The binder, an antibody Fv, covers a mostly helical surface of the CRISPR type III-B/RAMP module-associated protein Cmr5, where hydrophobic side chains lie among charged ones. Every structure and binding outcome here is computed, not measured.

Target: MDDSTKIDMEEALRAIASMIERSEKAQEKFAQGTSQYTLQRNRIKALYVASSLIINELAENDVTDKFTKEDLEKALAPIASLISKSEKAQKKLDQGTWQHTMLRDNLKALYIASPLLTKASSEINARKEQTE

Starting design: VH: QVQLQQSDAELVKPGASVKISCKASGYFFKFLLMHWAKQKPEQGLEWIGYINPLDDSTKYNEKFKGKATLTADKSSSTAYMQLNSLTSEDSAVYFCKRFMPGHWGQGTTLTVSS VL: DIQMTQSPASLSVSVGETVTITCRASENIRKSLAWYQQKQGKSPQLLVYAGRPGEDGVPSRFSGSGSGTQYSLKINSLQSEDFGSYYCQHISYSSSTFGGGTRLEIK

Structure prediction before any mutation:
């Protein structure tokens, strides 16, 4: 892995950490069993999966078989939703504000995570089809 | 709510071993690294190592290789650190900490005394 | 490995003063740095991460700044509850390095 890619992934981990912490805090405001609680829990889990994929890419570990098919597949939609919502929110912000900078960093991290998630989902499906 | 609950303080004799636990709740334990740190009285923090609960891989600060062994039990969402061949230099407070910067266990005080 | 040099090691100040604590990294750490407050007998509490507040409830008088190899924590209008120890930490996927700490004492 070249140094530029390594730096980008390390920065992505930092942005994902911040997204997880904000989302965990926001979840405290919702009652269990509500749709808002469930939406937030699914988003948080997807960010955890994304963080794990980036960490193991940096460590050059193939951990695809350590995920369940469900872990990977259920993370796809929340990540896509976060990208879409973040792109829309960023367009409404003035450049140079901390909120614009935060969303730029978040989007860069999600753009790094999304293809890793898609690749891992495809690989676990291919491996299961080989053994069936 | 994210919580890391560590096992109680230990008083042990030189030469013994101890196993400190760190029970995680409120998050998805298997996907994040669990780190451990040591703090001696009136001194700074030292990084010991981490365990990746996803694949049980570990990495250690060279200073702690052979001293510390990190394990995890995904079914109970619990990380463990075993410290071997204890001496008075191992007397410290030990913390678990998930990869994210804001979530620490409450600490486990280890006293090694004759 | 990355080394973190924190200064000052201790500081005696009065309530109402402004305090600055610094950390210097041995190489560019790209803002991957956290600041903690630690009260005696307690675990570290996150104040700032990557130049942003780490948790709700951290007073606005705490702020972090810096880039590259040089980072600072600033405490405006010091309060009596702010005394204790302060640490910086470089956070990496493969390791973690702490500064040596700063003991903040009230004069």
């Amino acid at each position: 892995m070249d140094d530029s890619t390594k730096i980008d992934m390390e920065e992505a981990l930092r942005a994902i950490a911040s997204m997880i912490e904000r989302s965990e805090k926001a979840q405290e405001k919702f009652a269990q069993g509500t749709s808002q609680y469930t939406l937030q829990r699914n988003r948080i889990k997807a960010l955890y999966v994304a963080s794990s994929l980036i960490i193991n890419e940096l460590a050059e570990n193939d951990v695809t078989d350590k995920f369940t098919k469900e872990d990977l597949e259920k993370a796809l939609a929340p990540i896509a939703s976060l990208i879409s919502k973040s792109e829309k929110a960023q367009k409404k912000l003035d450049q140079g504000t901390w909120q614009h900078t935060m969303l730029r960093d978040n989007l860069k991290a999600l753009y790094i995570a999304s293809p890793l998630l898609t690749k891992a989902s495809s690989e676990i499906n291919a491996r299961k089809e080989q053994t069936e | 709510q994210v919580q890391l609950q560590q096992s109680d303080a230990e008083l042990v004799k030189p030469g013994a071993s101890v196993k400190i636990s760190c029970k995680a709740s409120g998050y998805f334990f298997k996907f994040l690294l669990m780190h451990w740190a040591k703090q001696k009285p009136e001194q700074g923090l030292e990084w010991i190592g981490y365990i990746n609960p996803l694949d049980d891989s570990t990495k250690y600060n060279e200073k702690f290789k052979g001293k510390a062994t990190l394990t995890a039990d995904k079914s109970s969402s619990t990380a463990y650190m075993q410290l071997n061949s204890l001496t008075s230099e191992d007397s410290a407070v030990y913390f678990c900490k998930r990869f994210m910067p804001g979530h620490w266990g409450q600490g486990t005080t280890l006293t090694v005394s004759s | 490995d990355i080394q973190m040099t924190q200064s000052p090691a201790s500081l005696s100040v009065s309530v109402g003063e402004t305090v600055t604590i610094t950390c210097r990294a041995s190489e560019n750490i790209r803002k991957s740095l956290a600041w903690y407050q630690q009260k005696q007998g307690k675990s570290p509490q996150l104040l700032v991460y990557a130049g942003r507040p780490g948790e709700d409830g951290v007073p606005s008088r705490f702020s972090g700044s810096g880039s590259g190899t040089q980072y600072s924590l600033k405490i405006n209008s010091l309060q009596s509850e702010d005394f204790g120890s302060y640490y910086c930490q470089h956070i990496s996927y493969s390791s973690s390095t702490f500064g040596g700490g700063t003991r903040l004492e009230i004069k």

Binder residues are marked heavy or light, and unmarked residues are the target's. Numbering is sequential along each chain, not an antibody scheme. Each round modifies the incumbent, the best design so far, and is compared with it.

Q: What do heavy K30R/F31M and light S32E/D56R do to the starting design?

A: Computed binding goes down sharply. Heavy K30 had formed a salt bridge with D71, heavy F31 had nestled among Y48, V49, S52, F67 and D71, and light D56 had touched K25. The variant cannot be placed reliably, so its contacts offer no explanation.

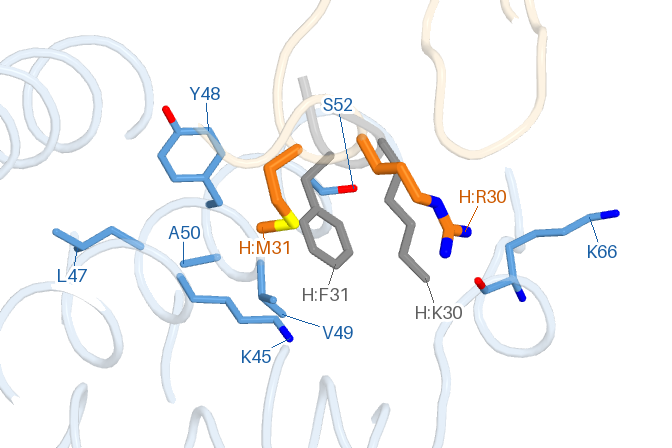
Heavy F31M/K30R, laid onto the earlier pose near Y48, V49 and K66, with old side chains gray, new ones orange and target residues blue. The close-ups each come from a single predicted structure, whose polar contacts are dashed; the text counts only contacts that most of the models share.

Q: How do heavy Y27R and light G54A fare?

A: The pair is predicted to be very harmful. Heavy Y27 rested against Y48, whereas arginine puts a positive charge near R41, probably causing repulsion. Heavy R98 also loses its bonds to E24 and Y48. Light position 54 makes no lasting contact either way.

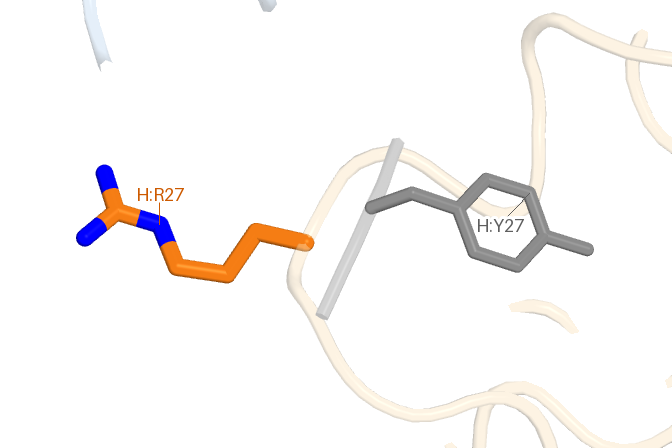
Heavy Y27R, with the old binder laid onto the new pose and no target residue close enough to draw.

Q: What follows from heavy F31Y/D55N/M100G and light E55D?

A: This is a better predicted binder and becomes the incumbent. Heavy Y31 keeps the aromatic contacts and adds a hydrogen bond to D71, while heavy K30 shifts from D71 to T68. Light D55 gains a salt bridge with K25. Heavy N55 keeps V63 but leaves K66, and heavy G100 gives up A17 and I20. The new polar bonds plausibly outweigh these losses, though no substitution is tested alone.

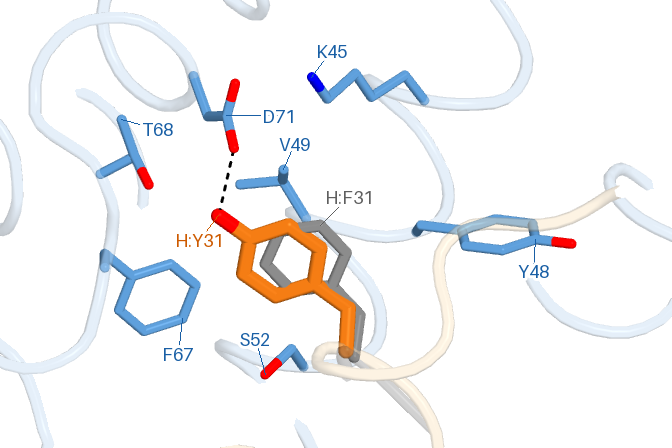
Heavy F31Y among Y48, V49, S52, F67 and D71.

Q: What about heavy N52F with light D55E?

A: The combination is computed to be strongly unfavorable. Heavy F52 touches S52 but cannot supply asparagine's hydrogen bond to N56. The longer light E55 loses the K25 salt bridge and approaches the similarly charged E21. Either change could be costly.

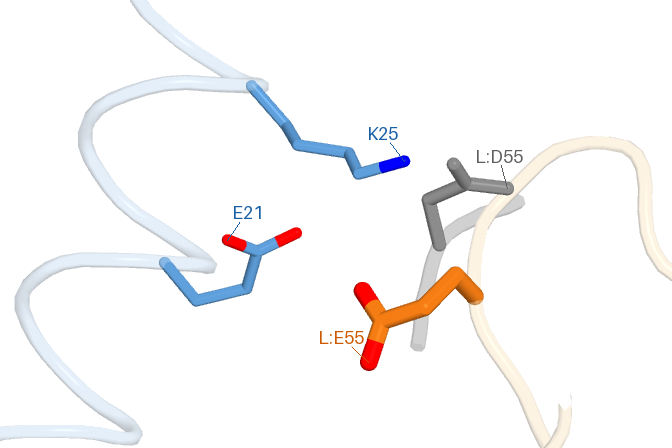
Light D55E near E21 and K25.

Q: How does light K31D/S92Y compare?

A: Computed binding goes up, and both substitutions are carried forward. Light Y92, in CDR-L3, lies against E10 and hydrogen-bonds to it, where serine had no steady partner. Light D31 only grazes R14, but removing lysine may ease repulsion there. Across the interface, heavy R98 gains a salt bridge with E21 and heavy H103 a hydrogen bond to E24.

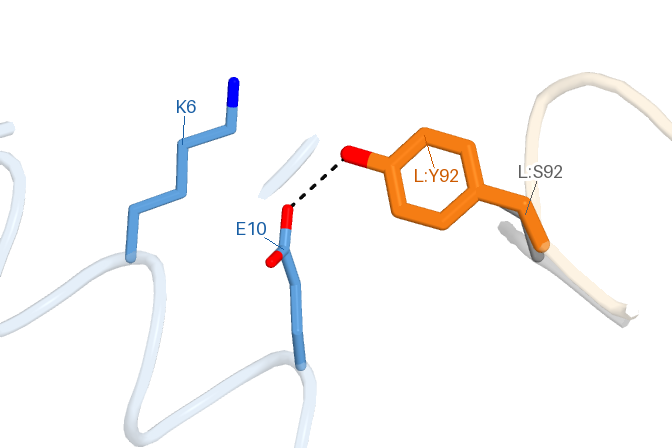
Light S92Y beside K6 and E10.

Q: What happens with light D31K/D55E?

A: The variant is a poorer predicted binder. Light position 31 hardly meets R14 with either charge. Light E55 again trades contact with K25 for proximity to E21, and the salt bridge from heavy R98 to E21 disappears, suggesting that glutamate disturbs this charged patch.

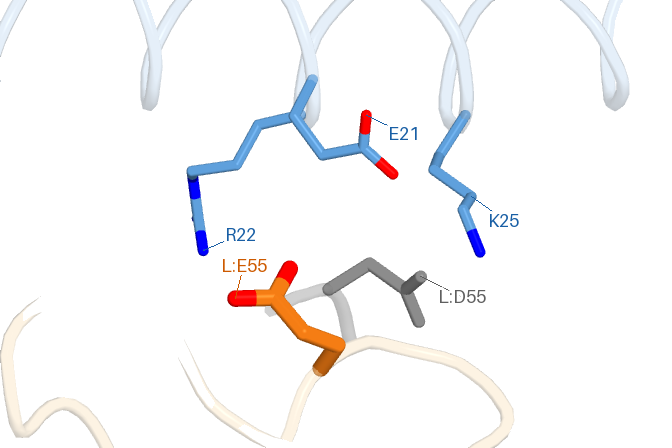
Light D55E with E21, R22 and K25.

Q: Where do heavy F28Y/L54I and light D55S/Y92S lead?

A: Together they are predicted to be harmless but no improvement, so the incumbent stays. Heavy Y28 still meets K45 and Y48, and heavy I54 still meets V63, K66 and F67. Light S92 loses E10, but neutral light S55 hydrogen-bonds to E21 and light Y93 picks up E10, which may compensate.

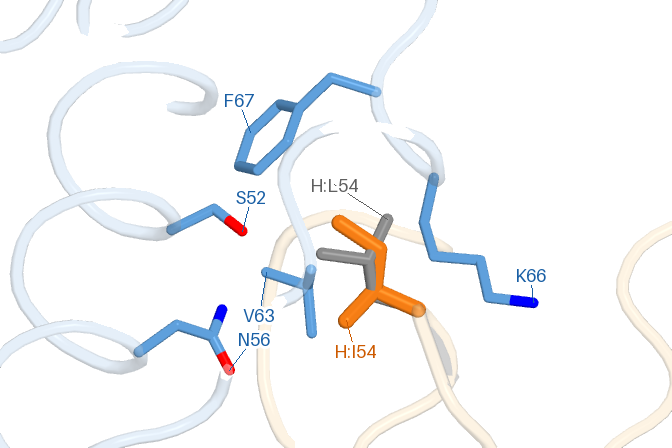
Heavy L54I against V63, K66 and F67.

Q: What is the effect of heavy G26N/F28S/L32I and light P53T?

A: Computed binding goes down steeply. Heavy S28 and heavy I32 still reach Y48, but the phenylalanine's contact with K45 is gone, heavy N26 finds no partner, and heavy Y27 leaves Y48. Light T53 loses proline's contact with W98 and its backbone hydrogen bond to R22. Weaker packing in both regions is a likely cause.

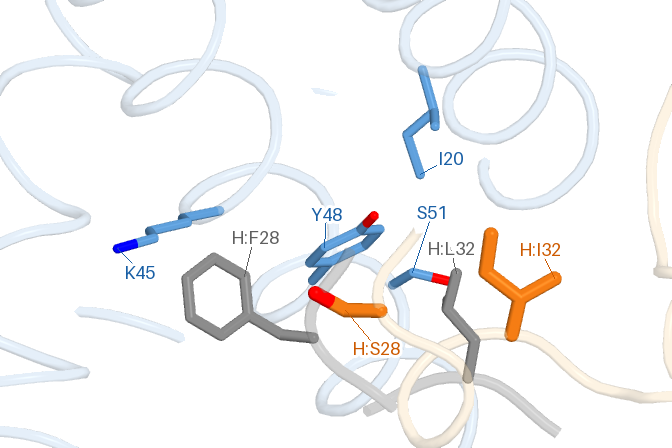
Heavy F28S/L32I near K45, Y48 and S51.

Q: How do heavy L33I and light D55E/Y92S/S96A perform?

A: They are predicted to be very harmful. Heavy L33 sat against I55, which the differently branched isoleucine only brushes. Light E55 again approaches E21, and light S92 gives up E10, this time without a serine at light 55 to offset it. Light position 96 has no steady contact before or after.

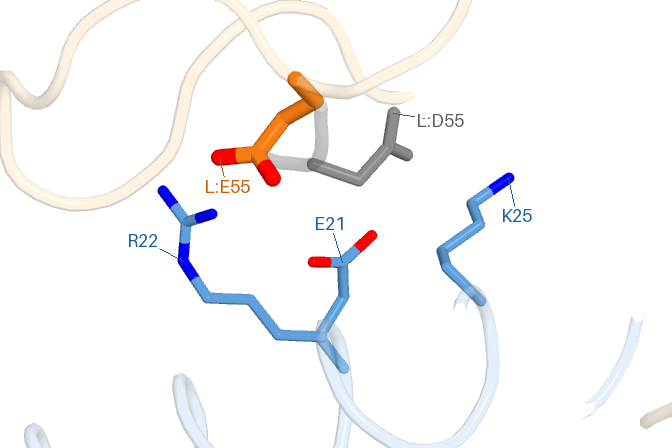
Light D55E alongside E21, R22 and K25.

Q: What comes of heavy K30R/L54D/H103A and light D56P?

A: The result is a much poorer predicted binder. Heavy R30 keeps the hydrogen bond to the K66 backbone but loses T68. Heavy D54 retains only K66, and its charge probably suits the nonpolar V63 and F67 badly. Heavy A103 cannot replace histidine's hydrogen bonds to E21 and E24, and light P56 forfeits a salt bridge with R22.

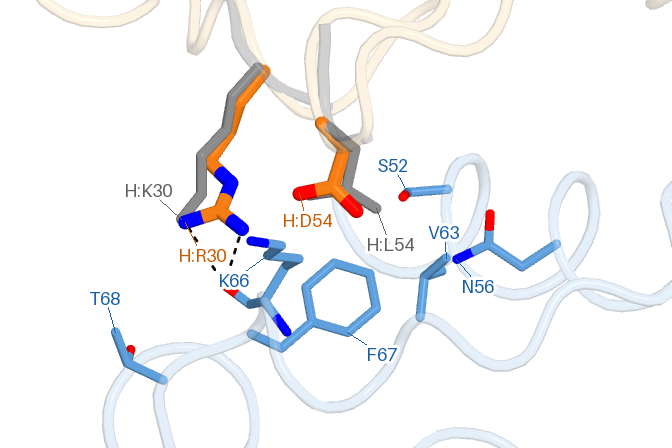
Heavy L54D/K30R near V63, K66, F67 and T68.

Q: And heavy K30Q/Y31L with light G54E/Y92N?

A: This set is computed to be highly unfavorable. Heavy Q30 lets go of K66 and T68. Heavy L31 still touches Y48, S52 and F67, but loses V49 and the hydrogen bonds to T68 and D71. Light N92 no longer holds E10. Light E54's added contact with E21 and R22 apparently cannot make up for this.

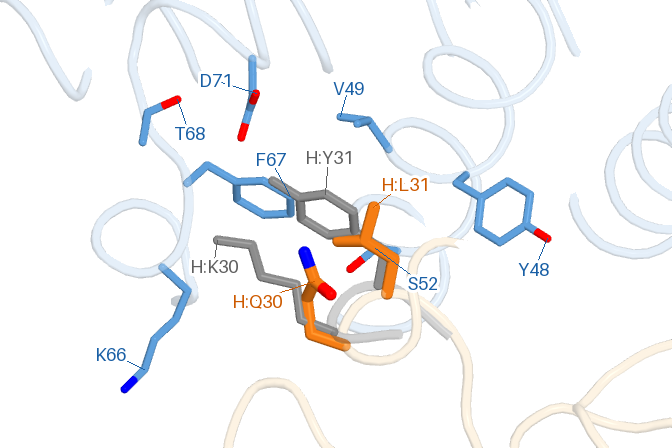
Heavy Y31L/K30Q with Y48, F67, T68 and D71.

Q: What does heavy F28W/K30W/N55H/F99L do?

A: Computed binding goes down. Heavy W28 extends beyond K45 and Y48 to R41 and I44, and heavy H55 swaps V63 for a hydrogen bond to N56. However, heavy W30 loses lysine's bonds to K66 and T68, and the smaller heavy L99 keeps I55 but misses L13. These losses seem to dominate.

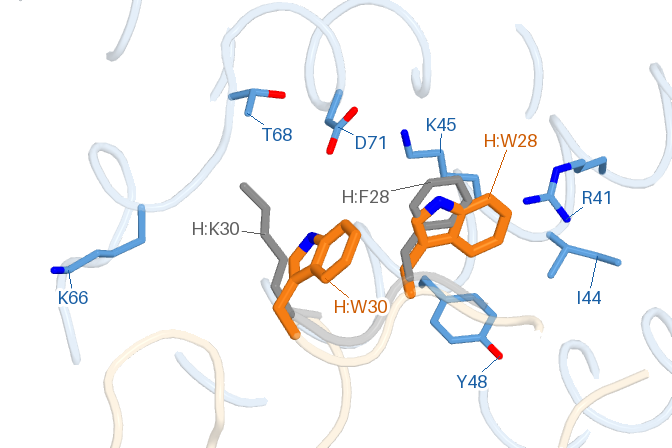
Heavy F28W/K30W near R41, I44, Y48, K66 and T68.

Q: How does light S32I/R52H turn out?

A: It is predicted to be about neutral and is not kept. Light I32 lies against R14, as serine did. Light H52 retains W98 and M102 but loses T101 and arginine's salt bridge with D105, suggesting that this bridge is dispensable.

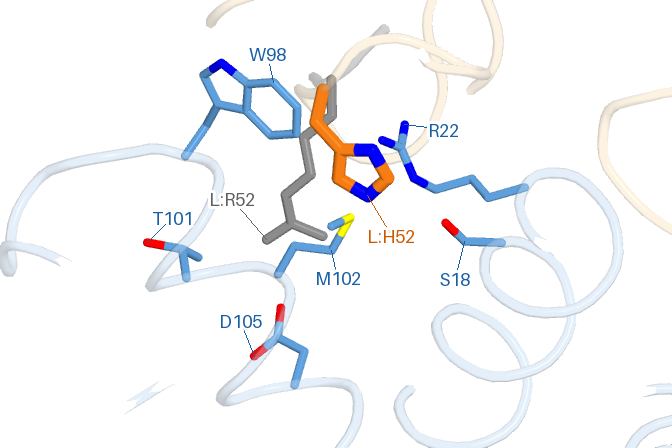
Light R52H beside W98, T101, M102 and D105.

Q: What results from heavy G102A and light R30N?

A: The pair is computed to be unfavorable. Heavy A102 improves on glycine's faint contact with E21, adding a backbone hydrogen bond. Light N30 keeps its backbone bond to R14 but loses I7 and the salt bridges with E10 and E11. Removing a long, positive side chain from this acidic patch is the likelier cause.

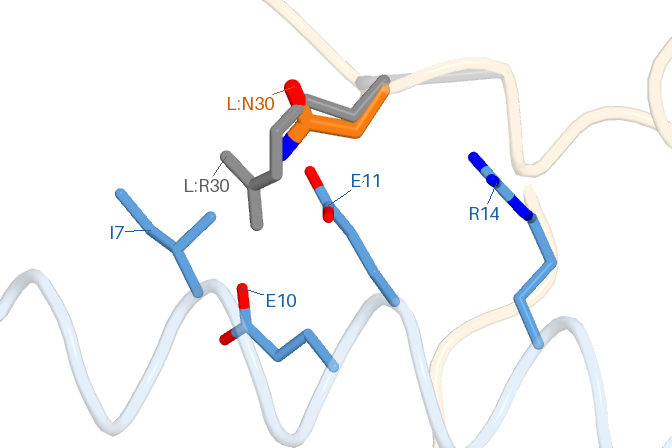
Light R30N near I7, E10, E11 and R14.

Q: What do heavy F99I and light S32M/Y49F/P53L bring?

A: This is a far poorer predicted binder. In the incumbent, heavy F99 meets L13 and I55, light S32 and light Y49 flank R14, and light P53 engages R22 and W98. The variant's modelled position is too uncertain to show which change matters.

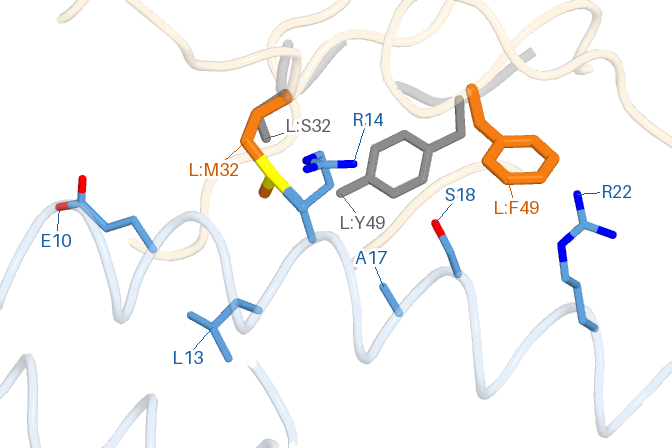
Light Y49F/S32M near R14, A17 and S18.

The best design is the round 5 incumbent, with heavy F31Y/D55N/M100G and light K31D/E55D/S92Y. It is a far better predicted binder than the start, with a confidently modelled interface.

Final design: VH: QVQLQQSDAELVKPGASVKISCKASGYFFKYLLMHWAKQKPEQGLEWIGYINPLNDSTKYNEKFKGKATLTADKSSSTAYMQLNSLTSEDSAVYFCKRFGPGHWGQGTTLTVSS VL: DIQMTQSPASLSVSVGETVTITCRASENIRDSLAWYQQKQGKSPQLLVYAGRPGDDGVPSRFSGSGSGTQYSLKINSLQSEDFGSYYCQHIYYSSSTFGGGTRLEIK

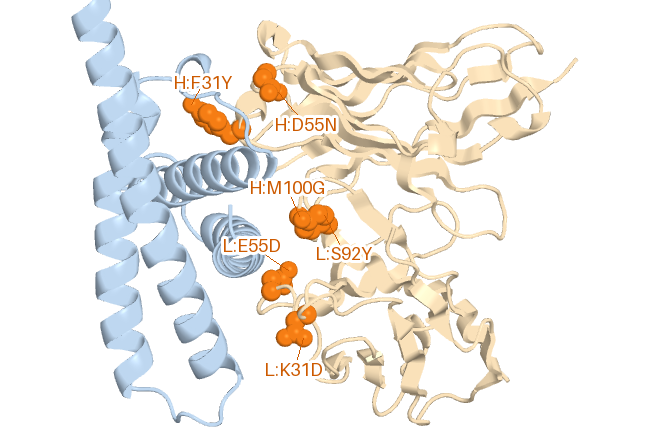
The final complex, with the target pale blue, the binder pale orange and side chains that differ from the start as orange spheres.

Although the substitutions always come in groups, the predictions favor a recognizable pattern. Around Y48, F67 and D71, they favor aromatics at heavy 27 and 28, tyrosine at heavy 31, and lysine at heavy 30 reaching K66 and T68. Nonpolar surface is best met by leucine at heavy 33, leucine or isoleucine at heavy 54, phenylalanine at heavy 99 and proline at light 53. N56 pairs with heavy N52.

The acidic patches suit positive or hydrogen-bonding partners: light R30 for E10 and E11, with light Y92 useful but replaceable, and heavy R98 and heavy H103 for E21 and E24. Light 55 does best with a short aspartate or serine. The predictions argue against glutamate there, against arginine at heavy 27 near R41, and against a charge at heavy 54 beside V63 and F67.